The target is the DNA repair protein RecO from Cytophagales.

Target sequence: MLVKTRGIVIKYVKYQEASIIVQVFTEELGLSSFIVNGIRSPRSKRSIGYFQPFSLLDMVAYVKPNRDIQRLSEYKYFAPVHRIQQDIRKSTIVLFLSEILGKLLVHEKGDAQELLFDFLTQSILTFDAMDSEIENFHLHFLLKILPIMGLGVADGDSLIRSMELEMIEEDQRLIGFVSDVIRSDYTDSVAGSGELRFKALELILKYYEHHTDQLGEIKSLKVLHQVFK

Starting minibinder sequence: SKAENMIKMLFSEIEDIINDPGGDKDKARELIELAVMFIDLKYALENDAAREDGTDTDAARQERERRKQELLDRAQELADEAGQ

Predicted structure:
């Protein structure tokens, strides 16, 4: 059966001689895996660049309900994200976020799927266009997903209380910074040092692990820390 | 992959700095360290993906290790040149 859908590329791996298996979060099918035959062949007329994380694709797939891996027949960009690919800092954030999404989206089904697809698409387009304030993008992104997952928090105090963490006096700057990020948008200026941003990120990831138990080790975190130190 | 493209971008920028007589050698060394971190990350992520998909054969793992070592060797060559 042919299915037409939009999709957001999460990751791919090499498969066999000339193919890949690509994980895509699709509007119609949710998170699904697709084989793309021949894309690594020297004779391929299509660039493997279509399958970079956060690529936005119109897709046609052969779907068989009893199979775990579907076949991708046709694909083209439905929107360009070329500015991300030219910037090391943006690319590092995308690598980090795609690692997290690959873990979170495995269990996302039902009504949140459409809202999440729309949110992710708009966030990616916003990020591609941003010229400044990118050092906070992933903090905003991770906090903005929470309401869609039913885990929304109003401020940093609520986030801390939800985890039953003990608060000490020196945490007030961290709590305030997290609250400011929750209450602002991607392009707003939210002042903070690299150390403060990284502590906020660690706190947000702790919140995700506490409530989802899905993240485990995030291998890109160390590289992200280095890039934004 | 995304990590592979970032490694290529970093190597290109490092080479430009090293080949420029007025190039900032401290910056080049900083970028080399970053490139090594991305190389390690790339292969850690690929190893995980292969295990999850059931495609992590001995031959595939050996080929990934070989390619990783080639990139690390290139980073070391650049580090030696930047130390000049």
């Amino acid at each position: 059966m042919l299915v037409k859908t939009r999709g957001i590329v999460i990751k791919y791996v090499k498969y066999q001689e000339a193919s890949i298996i690509v994980q895509v979060f699709t509007e119609e099918l949710g998170l699904s895996s697709f084989i793309v035959n021949g894309i690594r062949s020297p004779r391929s007329k299509r660039s493997i660049g279509y399958f970079q994380p956060f690529s936005l694709l119109d897709m046609v797939a052969y779907v068989k309900p009893n199979r775990d891996i579907q076949r991708l027949s046709e694909y083209k960009y439905f929107a360009p994200v070329h500015r991300i690919q030219q910037d090391i800092r943006k690319s590092t954030i995308v690598l980090f976020l795609s690692e997290i999404l690959g873990k979170l989206l495995v269990h996302e089904k039902g009504d949140a799927q459409e809202l999440l697809f729309d949110f992710l698409t708009q966030s990616i387009l916003t990020f591609d266009a941003m010229d400044s304030e990118i050092e906070n993008f992933h903090l905003h992104f991770l906090l903005k997903i929470l309401p869609i997952m039913g885990l929304g928090v109003a401020d940093g105090d609520s986030l801390i209380r939800s985890m039953e963490l003990e608060m000490i006096e020196e945490d007030q700057r961290l709590i305030g910074f997290v609250s400011d990020v929750i209450r602002s948008d991607y392009t707003d200026s939210v002042a903070g040092s690299g150390e403060l941003r990284f502590k906020a990120l660690e706190l947000i990831l702790k919140y995700y692990e506490h409530h989802t138990d899905q993240l485990g080790e995030i291998k890109s975190l160390k590289v992200l820390h280095q890039v934004f130190k | 992959s995304k990590a592979e493209n970032m490694i290529k971008m970093l190597f290109s920028e490092i080479e430009d700095i090293i080949n420029d007589p007025g190039g900032d050698k401290d910056k080049a060394r900083e970028l080399i360290e970053l490139a090594v971190m991305f190389i390690d990350l790339k292969y850690a992520l690929e190893n995980d993906a292969a295990r999850e998909d059931g495609t992590d054969t001995d031959a595939a793992r050996q080929e990934r290790e070989r390619r990783k070592q080639e990139l690390l060797d290139r980073a070391q060559e650049l580090a030696d040149e930047a130390g000049q």

All structures and changes in binding described here are computed, not measured.

With Asp53→Phe in helix 2, the binder is predicted to far outperform the starting design. The aspartate only grazes target Val13, whereas phenylalanine lies against Lys11, Val13, Ile21 and Gln23 on the target's strands. Nearby, binder Ala49 meets target Lys11, and binder Glu52 gains a hydrogen bond to target Gln23. The ring probably helps by covering nonpolar surface that a short, charged side chain cannot. This variant becomes the working design.

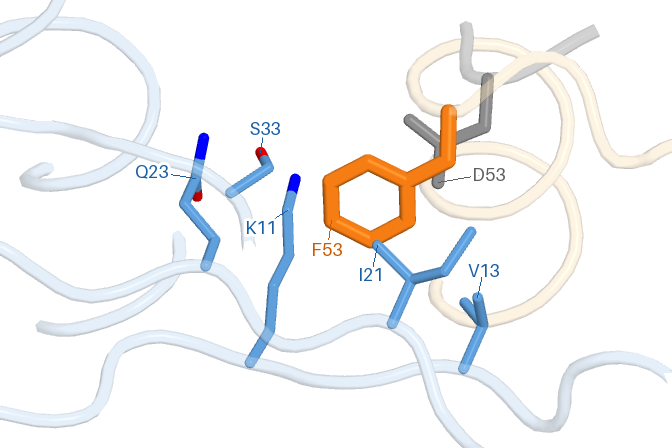
Asp53→Phe, with the old side chain in gray, the new one in orange, and target Lys11, Val13, Ile21 and Gln23 in blue. The close-ups each come from a single predicted structure, whose polar contacts are dashed; the text follows the consensus of the predictions, so the two can differ.

The sequence containing Thr55→Val is predicted to bind more tightly. This loop residue keeps its contact with target Tyr15 and adds target Ile21. Valine resembles threonine with a methyl in place of the hydroxyl, which likely suits these hydrophobic neighbours. The substitution is kept.

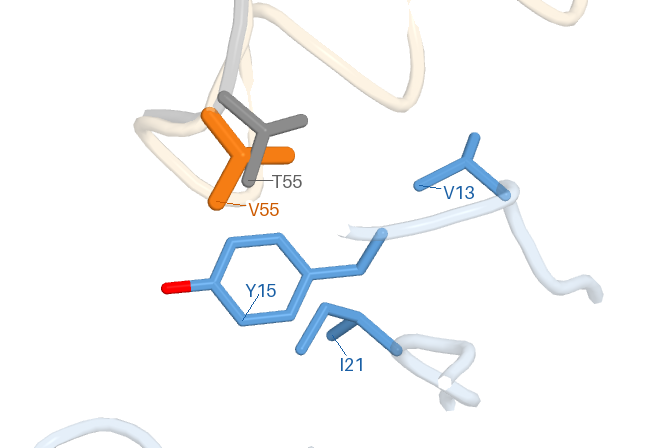
Thr55→Val beside target Val13, Tyr15 and Ile21.

All told, the Val55→Asp variant is expected to bind much more weakly. Aspartate retains target Tyr15 but loses Ile21, and among other shifts, binder Phe53 parts from target Gln23. The likely cost is stripping water from a charged group beside a nonpolar patch. Valine stays.

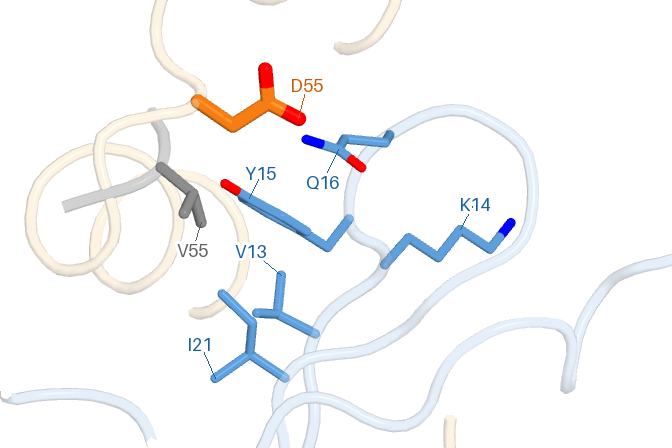
Val55→Asp beside target Val13, Lys14, Tyr15 and Ile21.

With Lys2→Met in helix 1, the modelled binder outperforms the working design. Lysine contacts target Gln52 and Ser91, with a backbone hydrogen bond to the former. Methionine gives up that bond but touches both residues, along with target Pro53, Val94 and Leu95. A flexible, uncharged chain seems to fit this largely hydrophobic site better, and it is carried forward.

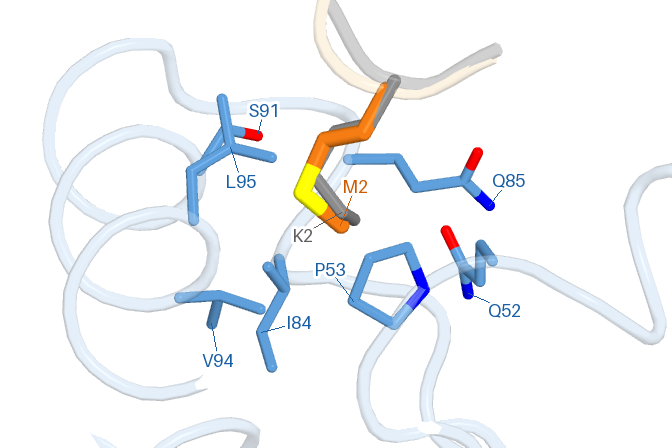
Lys2→Met among target Gln52, Pro53, Ser91, Val94 and Leu95.

The sequence containing Phe38→Ala binds with about the same predicted tightness. The phenylalanine in helix 2 spans target Ile88, Thr92, Val223 and Val227, while alanine hardly reaches Val223. New contacts from binder Met2, Met6 and Met9 may compensate. Phe38 stays, though its many contacts do not make it essential.

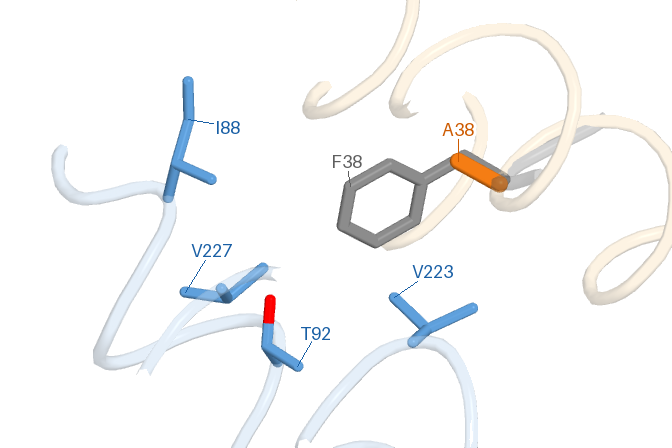
Phe38→Ala facing target Ile88, Thr92, Val223 and Val227.

Overall, the Glu52→Tyr variant is computed to bind much as before. This helix 2 position loses its salt bridge to target Lys11, but tyrosine still hydrogen-bonds to target Gln23 and also rests against it. The loss and gain may cancel, and the binder keeps Glu52.

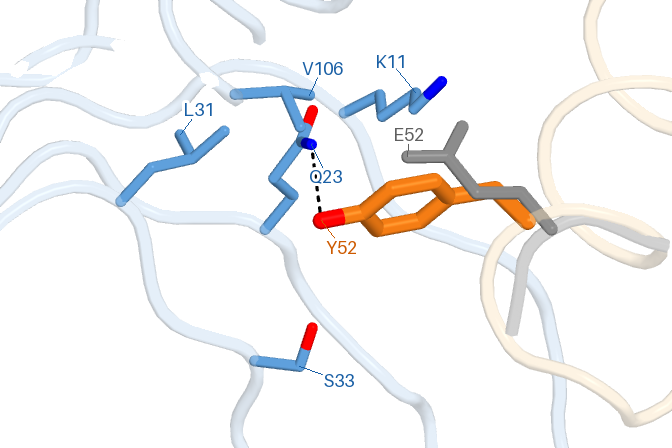
Glu52→Tyr near target Lys11 and Gln23.

Carrying Leu45→Ser, the binder is predicted to perform like the working design. Leucine in helix 2 leans on target Glu99, while the smaller serine has no lasting partner. A hydrocarbon chain against a charged residue probably contributes little to begin with. Leu45 is retained.

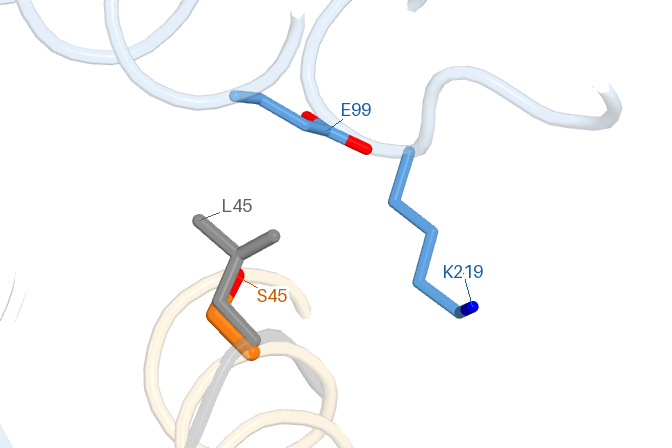
Leu45→Ser near target Glu99 and Lys219.

The sequence containing Met9→Gln shows essentially unchanged affinity in the prediction. Methionine in helix 1 sits against target Ile88, whereas the more polar glutamine only brushes that residue and target Gln85. This suggests that the methionine contact is a minor one. The substitution is not adopted.

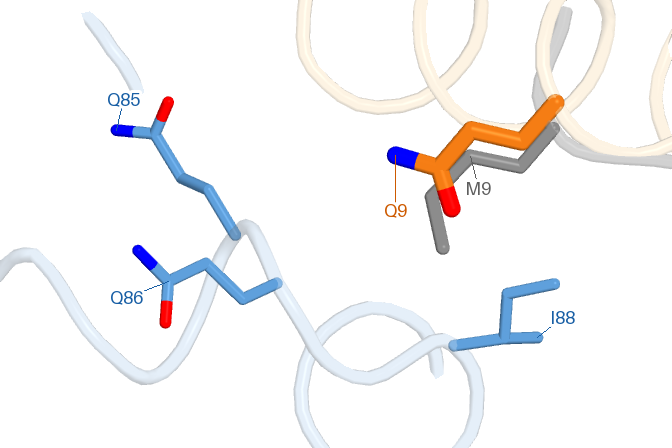
Met9→Gln beside target Gln85, Gln86 and Ile88.

On balance, the Met37→Leu variant is expected to bind about as strongly as the working design. From helix 2, methionine reaches target Lys222, Val223 and Gln226, and the branched leucine keeps all but Val223. Either hydrophobic side chain appears adequate, and Met37 remains.

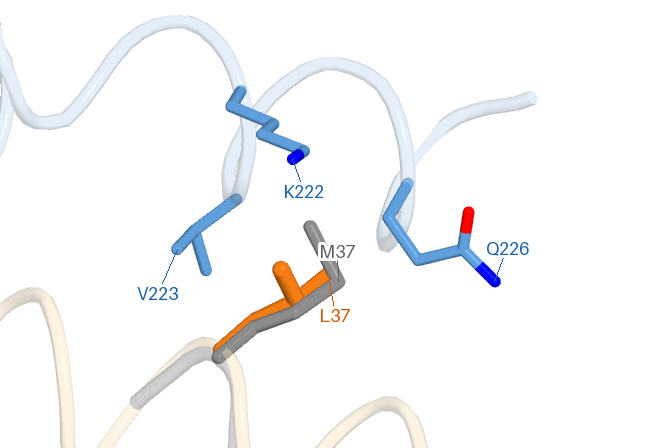
Met37→Leu opposite target Lys222, Val223 and Gln226.

With Met2→Tyr, the modelled binder performs on a par with the working design. Tyrosine keeps methionine's partners, adds target Ile84 and Gln85, and hydrogen-bonds to the backbone of target Pro53. The site seems to have room for a ring, but the contacts do not explain why it brings no gain. Met2 stays.

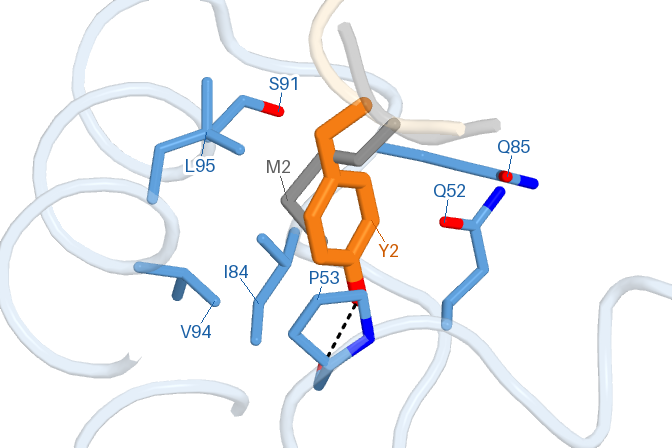
Met2→Tyr among target Gln52, Pro53, Ile84, Gln85 and Leu95.

The sequence containing Arg51→Gln is predicted to bind about as tightly as before. Arginine in helix 2 puts a positive charge near target Lys219, and glutamine removes it without forming a stable contact. The repulsion may be weak because both long side chains can move and water screens their charges. Arg51 is kept.

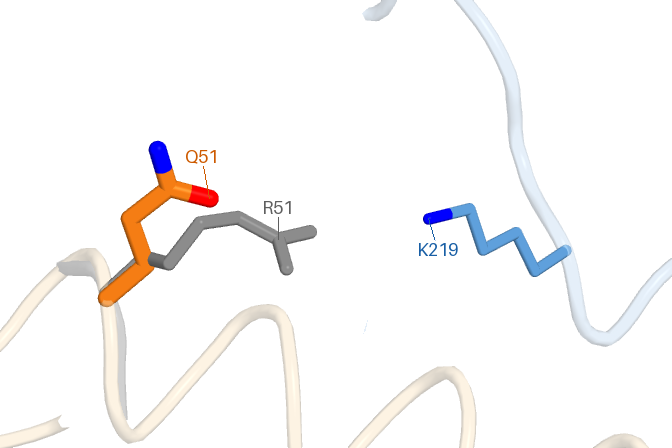
Arg51→Gln near target Lys219.

All told, the Phe38→Asn variant shows no real change in computed binding. Like alanine, asparagine gives up the ring's hydrophobic contacts and just skims target Val223. Binder Met6 gains target Thr92 and loses Ile88. Phe38 remains, but the two replacements together suggest that this position needs neither bulk nor a nonpolar side chain.

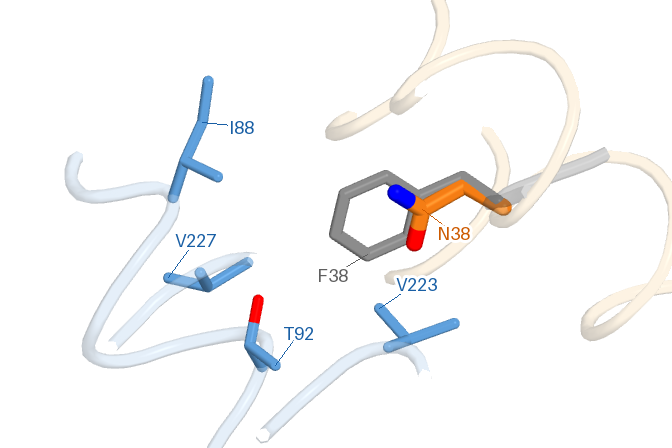
Phe38→Asn facing target Ile88, Thr92, Val223 and Val227.

With Glu46→Ala, the binder is expected to match the working design. Both side chains make only glancing contact with target Val13 from helix 2, so there is probably little interaction to lose. The working design keeps Glu46.

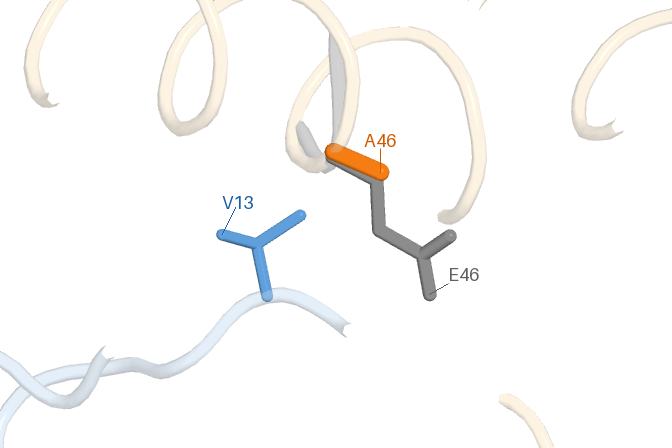
Glu46→Ala near target Val13.

The sequence containing Asp48→Trp keeps roughly the same predicted affinity. Aspartate in helix 2 forms a salt bridge with target Lys219, while tryptophan lies instead against target Lys11, Glu99 and Lys103. Binder Glu52 also loses its hydrogen bond to target Gln23. The added packing may merely repay the lost polar interactions, and Asp48 stays.

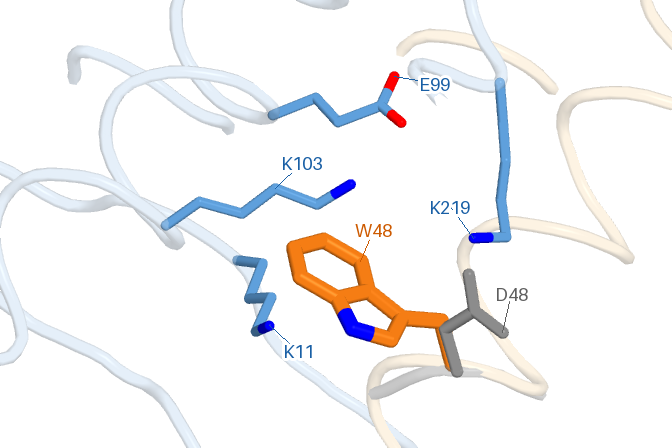
Asp48→Trp among target Lys11, Glu99, Lys103 and Lys219.

Overall, the Leu10→Lys variant is modelled as binding much like the working design. Both residues touch target Ile88 from helix 1. Lysine's hydrocarbon stem can plausibly stand in for leucine while its charged tip stays in water. Leu10 is retained.

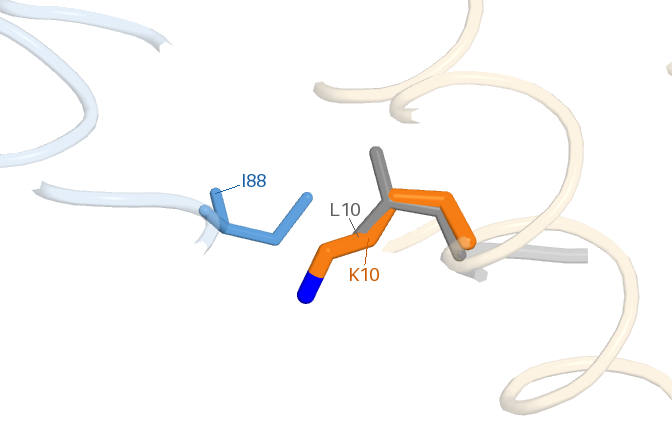
Leu10→Lys beside target Ile88.

With Ala3→Gln, the binder is predicted to perform like the working design. Alanine in helix 1 scarcely reaches target Leu95, and the longer glutamine settles against it, while binder Met6 trades target Ile88 for Thr92. The extra contact apparently adds little, and Ala3 stays.

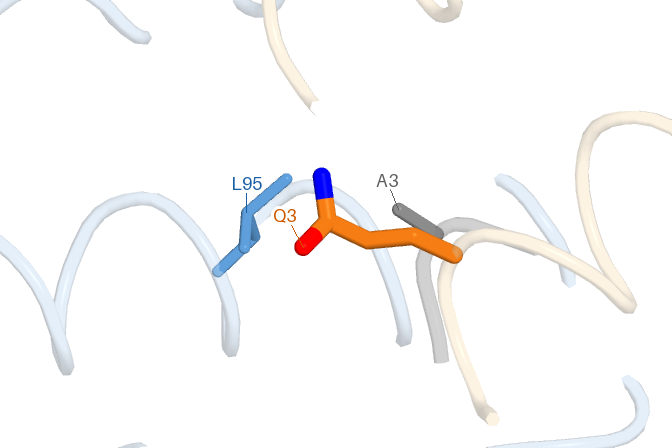
Ala3→Gln beside target Leu95.

The best design overall combines Lys2→Met, Asp53→Phe and Thr55→Val. It is predicted to bind far better than the starting design, and its interface is modelled with confidence.

Final sequence: SMAENMIKMLFSEIEDIINDPGGDKDKARELIELAVMFIDLKYALENDAAREFGVDTDAARQERERRKQELLDRAQELADEAGQ

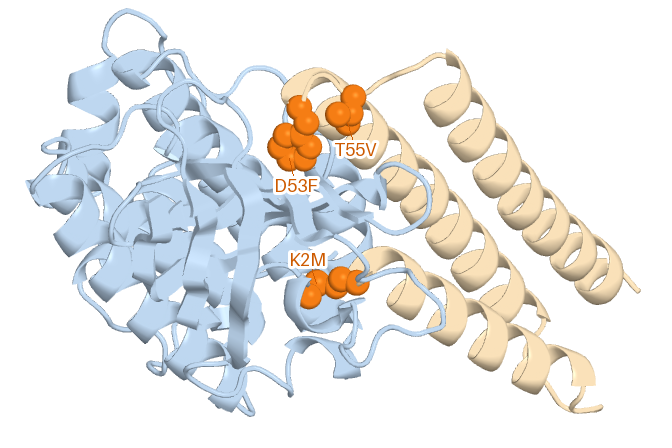
The final complex, with the target in pale blue, the binder in pale orange, and the substituted Met2, Phe53 and Val55 side chains as orange spheres.

The predictions favor hydrophobic side chains at two sites on RecO. On the strand surface around target Val13, Tyr15 and Ile21, they strongly prefer phenylalanine to aspartate at binder position 53. They also favor a small nonpolar valine at 55, although its contact with target Ile21 comes and goes between models. At the site lined by target Pro53, Val94 and Leu95, they prefer a sizeable uncharged residue at binder position 2, where methionine and tyrosine do about equally well.

The rest of the modelled interface includes binder Met6, Met9 and Leu10 against target Ile88, and binder Leu34, Met37, Phe38 and Leu41 along the target helix bearing Val223 and Val227. Binder Asp48 and Glu52 add salt bridges. Those positions that were varied tolerate the single substitutions tried, which does not show that they could all change together. Extra contacts alone bring no reliable predicted gain. What the predictions disfavor is charge against the two hydrophobic sites: lysine at binder position 2 and, above all, aspartate at 53 or 55.